User: How does this antibody Fv sit on its target, the UPF0102 protein D3Z36_07980 from Bacillota?

Target: MAGAKHNQRAKGMQYEKLAAEFLEQKGFQVLQHNFYSRYGEIDLIARDEGYLVFVEVKYRESSRSGYPLEAVDGRKRRKICRTADAYCLRYGYSEGTPCRFDVVGIRGDEIIHILDAFEYVR

Starting design: VH: QVQLVQSGAEVKKPGASVKVSCKASGYTFTSHNINWVRQATGQGLEWMGWITPSSGVSGYAQKFQGRVTMTRNTSISTAYMELSSLRSEDTAVYYCARINKDLGVYAFAYWGQGTTVTVSS VL: QSVLTQPPSVSAAPGQKVTISCSGSSSNIGRFLVSWYQQLPGTAPKLLIYDSNKRPSGIPDRFSGSKSGTSATLGITGLQTGDEADYYCGTRTDDNENIGVFGGGTKLTVL

Model: The heavy chain (HC) covers a target helix, where HC Asn33, Asn35, Trp50 and Ile99 surround target Gln25. On the light chain (LC), Arg92 and Ile99 meet target Lys26, while CDR-L1 reaches target Glu49, Leu115 and Asp116. Numbering is sequential along each chain, and the parent is the best design so far. All structures and binding effects here are computed by a model, not measured.

User: What does HC asparagine 33 to histidine do?

Model: It is predicted to be very harmful. In CDR-H1, the asparagine hydrogen-bonds to target Gln25 and rests against it, whereas the mutant cannot be placed reliably. The ring may be too bulky here.

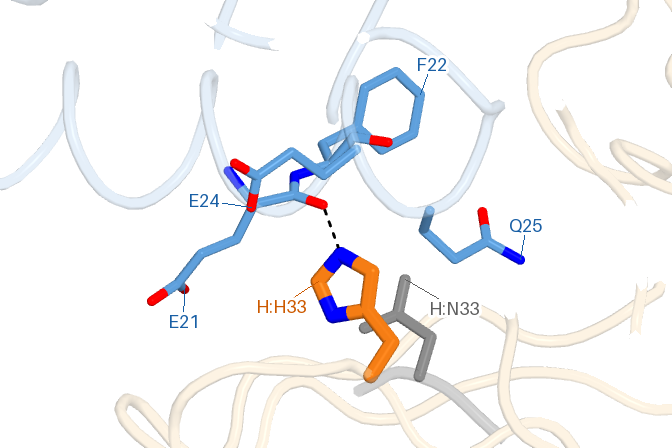
HC asparagine 33 (gray) to histidine (orange), with target Glu21, Phe22, Glu24 and Gln25 in blue. Dashes in these pictures mark polar contacts in a single prediction; only those that persist from model to model count as bonds in the text.

User: And HC threonine 52 to leucine?

Model: This mutant is predicted to bind much more tightly and becomes the parent. In CDR-H2, threonine touches only target Glu21; leucine also reaches Phe22 and Gln25. The larger nonpolar surface probably outweighs losses elsewhere, including the hydrogen bond from HC Asn35 to target Gln25.

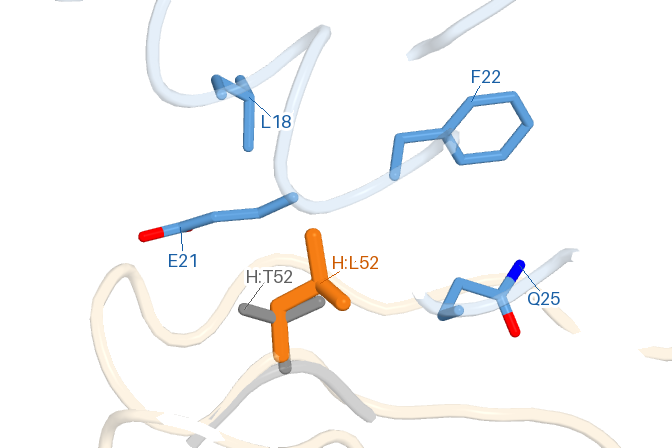
HC threonine 52 to leucine, with target Leu18, Glu21, Phe22 and Gln25.

User: What about HC asparagine 33 to aspartate?

Model: It is far less likely to bind, by the model. The parent's amide bonds to target Gln25, but no dependable arrangement emerges for the mutant. Size hardly changes, so the charge or the lost hydrogen-bond donor may be responsible.

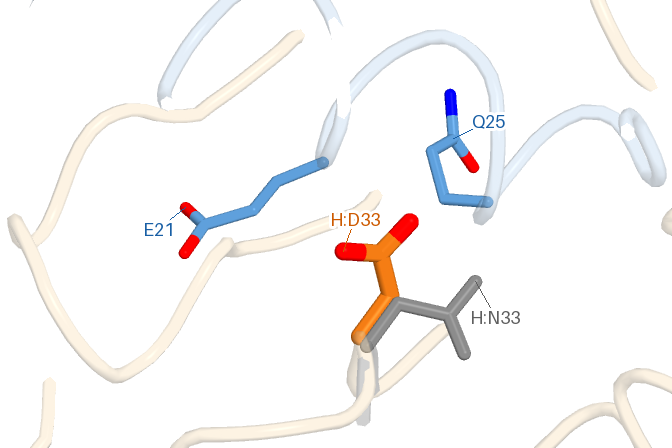
HC asparagine 33 to aspartate, laid onto the parent's pose beside target Glu21 and Gln25.

User: How does HC serine 55 to arginine fare?

Model: It scores below the parent. This CDR-H2 serine only grazes target Leu18 and Glu21, while arginine settles against Leu18. That added contact does not explain the decline.

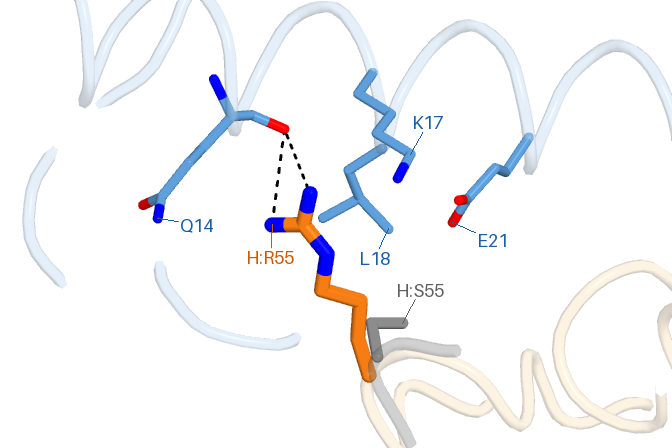
HC serine 55 to arginine, with target Gln14, Lys17, Leu18 and Glu21.

User: And LC leucine 33 to serine?

Model: The substitution is expected to enhance affinity and is carried forward. This CDR-L1 position keeps its backbone hydrogen bond to target Glu49 and trades packing for a side-chain hydrogen bond. A hydroxyl plausibly suits that carboxylate better, even though the similarly charged LC Asp51 now lies nearby.

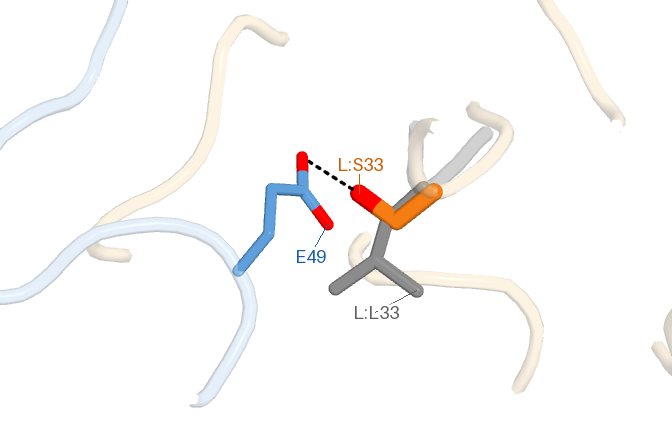
LC leucine 33 to serine, beside target Glu49.

User: What happens with HC tyrosine 106 to histidine?

Model: The mutant is predicted to bind more weakly. In CDR-H3, tyrosine lies against target Gln25 and Lys26, but the smaller ring keeps only Lys26. LC Arg31 also loses its salt bridge to target Asp116. Other contacts form, however, so the cause is uncertain.

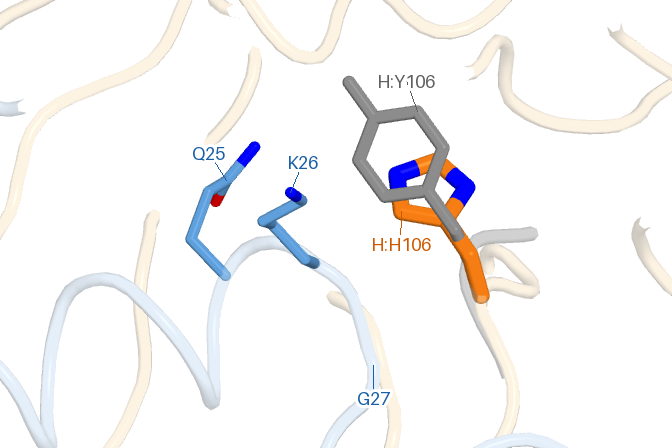
HC tyrosine 106 to histidine, with target Gln25, Lys26 and Gly27.

User: What about HC asparagine 33 to glycine?

Model: It is predicted to be helpful, making this the new parent. Glycine gives up asparagine's hydrogen bonds and scarcely meets target Gln25. However, HC Asn35 regains its bond to that residue, and HC Trp50 reaches target Ile111. Removing the side chain may let its neighbours settle closer.

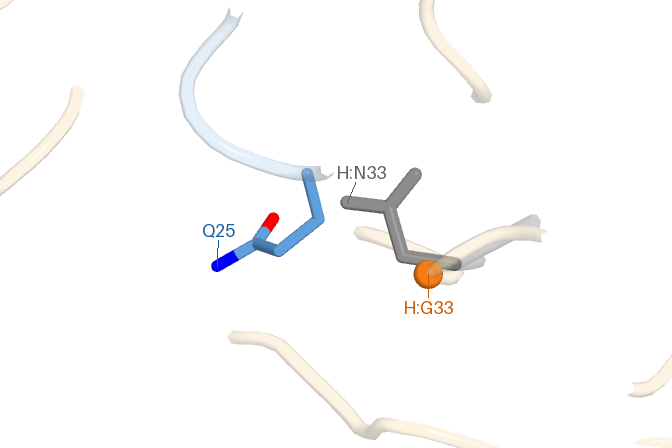
HC asparagine 33 to glycine, beside target Gln25.

User: And HC leucine 52 to lysine?

Model: This is expected to reduce affinity sharply. Leucine covers target Glu21, Phe22 and Gln25; lysine retains only Gln25 and forms no salt bridge with the nearby glutamates. HC Trp50 and Val57 also lose target Ile111. The site appears to reward nonpolar packing over charge.

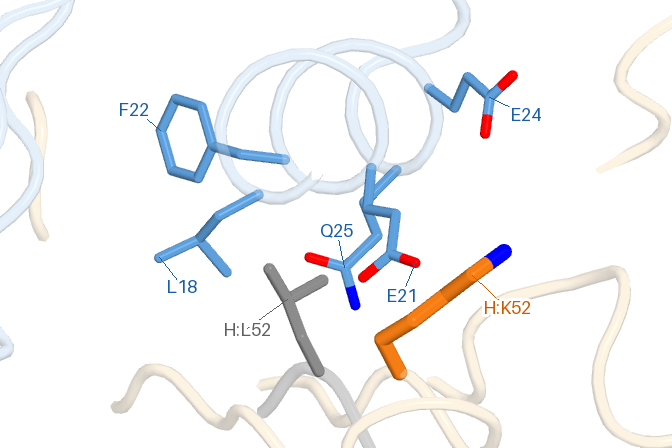
HC leucine 52 to lysine, with target Glu21, Phe22, Glu24 and Gln25.

User: How about HC serine 54 to asparagine?

Model: It scores about level with the parent, which stays. Both residues hydrogen-bond from CDR-H2 to target Glu21, and asparagine's extra packing there brings no evident benefit.

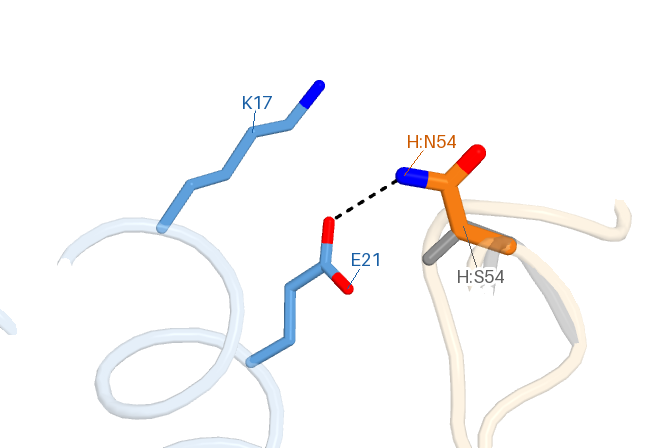
HC serine 54 to asparagine, with target Lys17 and Glu21.

User: And HC serine 55 to threonine?

Model: The substitution is predicted to be harmless but offers no gain, so serine remains. Serine skims target Leu18, and threonine skims Leu18 and Glu21, as suits a peripheral position.

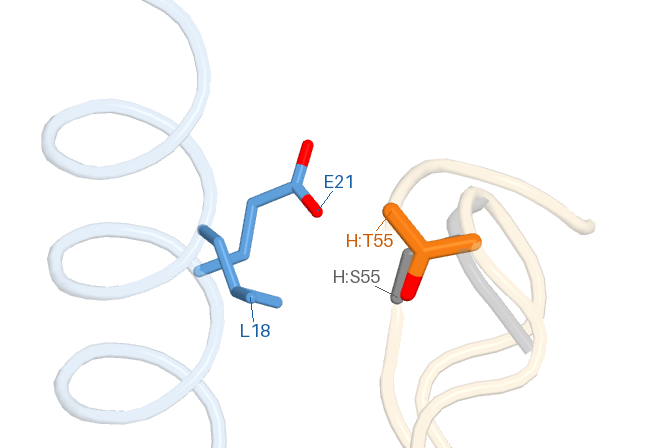
HC serine 55 to threonine, with target Leu18 and Glu21.

User: What does HC glycine 104 to serine do?

Model: Predicted affinity is essentially unchanged, and glycine is kept. Either residue only brushes target Gly27 and Gln29 from CDR-H3, so the hydroxyl seems to find no partner.

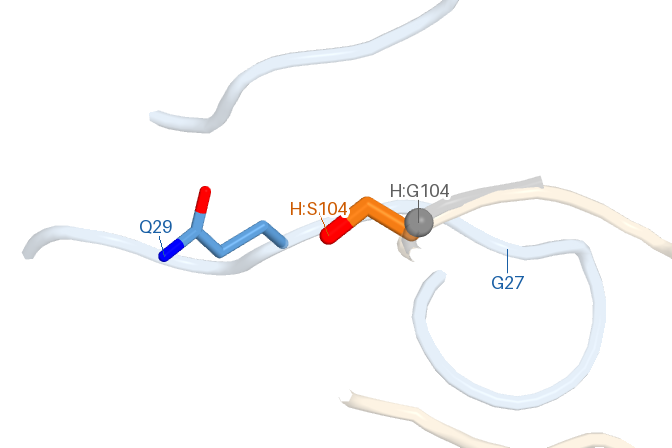
HC glycine 104 to serine, with target Gly27 and Gln29.

User: What about HC tyrosine 106 to phenylalanine?

Model: It is about as likely to bind, by the model, and tyrosine stays. Like histidine, phenylalanine holds target Lys26 and loses Gln25, so that loss alone cannot explain histidine's result. A larger, less polar ring may be what matters, with the hydroxyl dispensable.

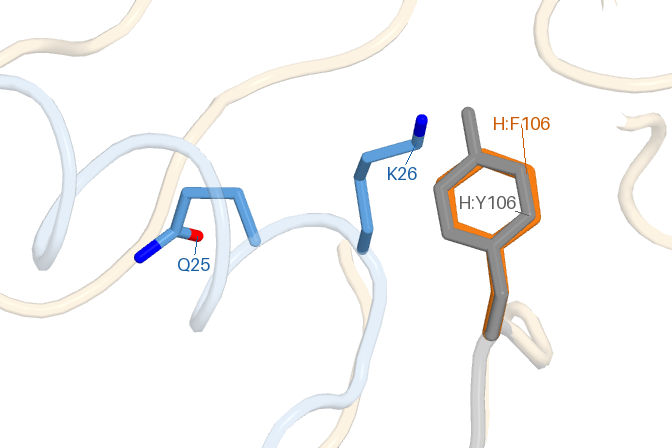
HC tyrosine 106 to phenylalanine, with target Gln25 and Lys26.

User: And LC arginine 92 to aspartate?

Model: This mutant is predicted to bind far more weakly. From CDR-L3, arginine forms a salt bridge with target Asp48, lies along target Lys26 and bonds to its backbone. With aspartate, the model finds no convincing fit. The short acid probably cannot replace those contacts and may repel target Asp48.

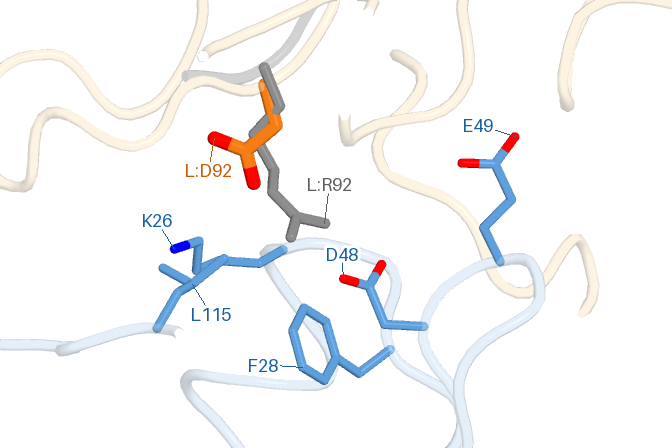
LC arginine 92 to aspartate, with target Lys26, Phe28, Asp48 and Glu49.

User: How does LC isoleucine 99 to lysine fare?

Model: It is predicted to be harmful. This CDR-L3 isoleucine nestles against target Phe22 and Lys26, whereas lysine makes no lasting contact. A positive charge likely sits poorly on a nonpolar patch beside another lysine.

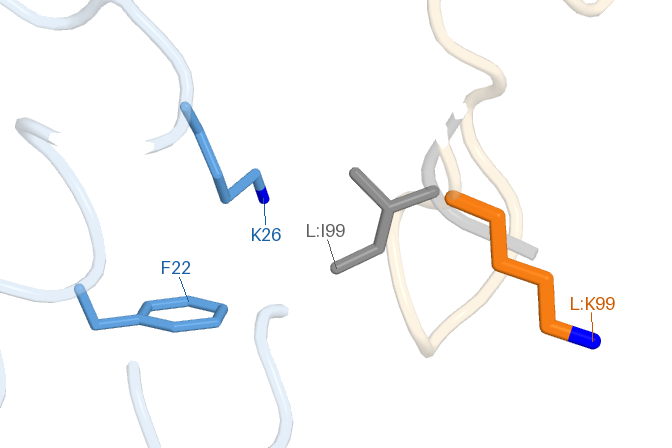
LC isoleucine 99 to lysine, with target Phe22 and Lys26.

User: And LC asparagine 96 to aspartate?

Model: The substitution is predicted to be neutral and is not adopted. This CDR-L3 position keeps its hydrogen bond to the backbone of target His113, while exchanging packing against target Ile112 and His113 for a salt bridge to Lys26. The changes may roughly cancel.

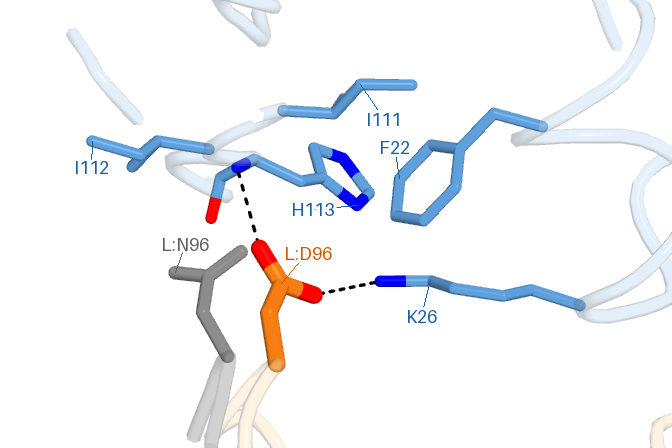
LC asparagine 96 to aspartate, with target Lys26, Ile112 and His113.

User: Which design ranks highest overall?

Model: The one combining HC Gly33, HC Leu52 and LC Ser33, which is predicted to bind much more tightly than the start.

Final design: VH: QVQLVQSGAEVKKPGASVKVSCKASGYTFTSHGINWVRQATGQGLEWMGWILPSSGVSGYAQKFQGRVTMTRNTSISTAYMELSSLRSEDTAVYYCARINKDLGVYAFAYWGQGTTVTVSS VL: QSVLTQPPSVSAAPGQKVTISCSGSSSNIGRFSVSWYQQLPGTAPKLLIYDSNKRPSGIPDRFSGSKSGTSATLGITGLQTGDEADYYCGTRTDDNENIGVFGGGTKLTVL

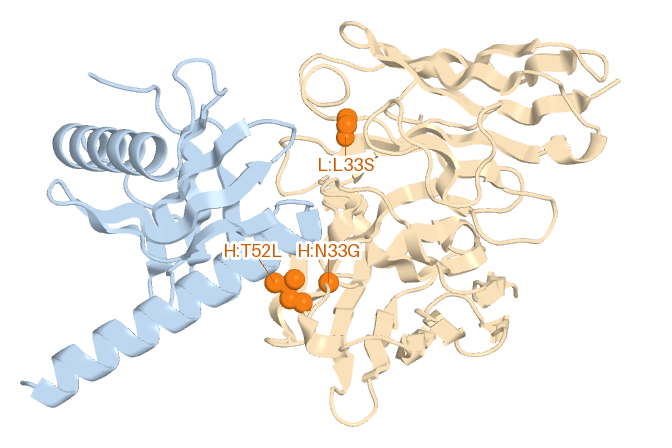
The final complex, with the target pale blue, the binder pale orange and the substituted positions as orange spheres.

User: What does this target want from a binder?

Model: The predictions favor nonpolar cover over the target helix around Phe22, Gln25 and Lys26: leucine at HC 52, isoleucine at LC 99 and tyrosine or phenylalanine at HC 106, alongside HC Trp50. At HC 33 they favor glycine, with HC Asn35 supplying the hydrogen bond to target Gln25.

For the target's acids, they favor polar partners: arginine at LC 92 for Asp48, serine at LC 33 for Glu49, and serine or asparagine at HC 54 for Glu21. Modest substitutions at HC 55, HC 104 and LC 96 make little difference.

They disfavor histidine or aspartate at HC 33, lysine at HC 52 or LC 99, arginine at HC 55, histidine at HC 106 and charge reversal at LC 92.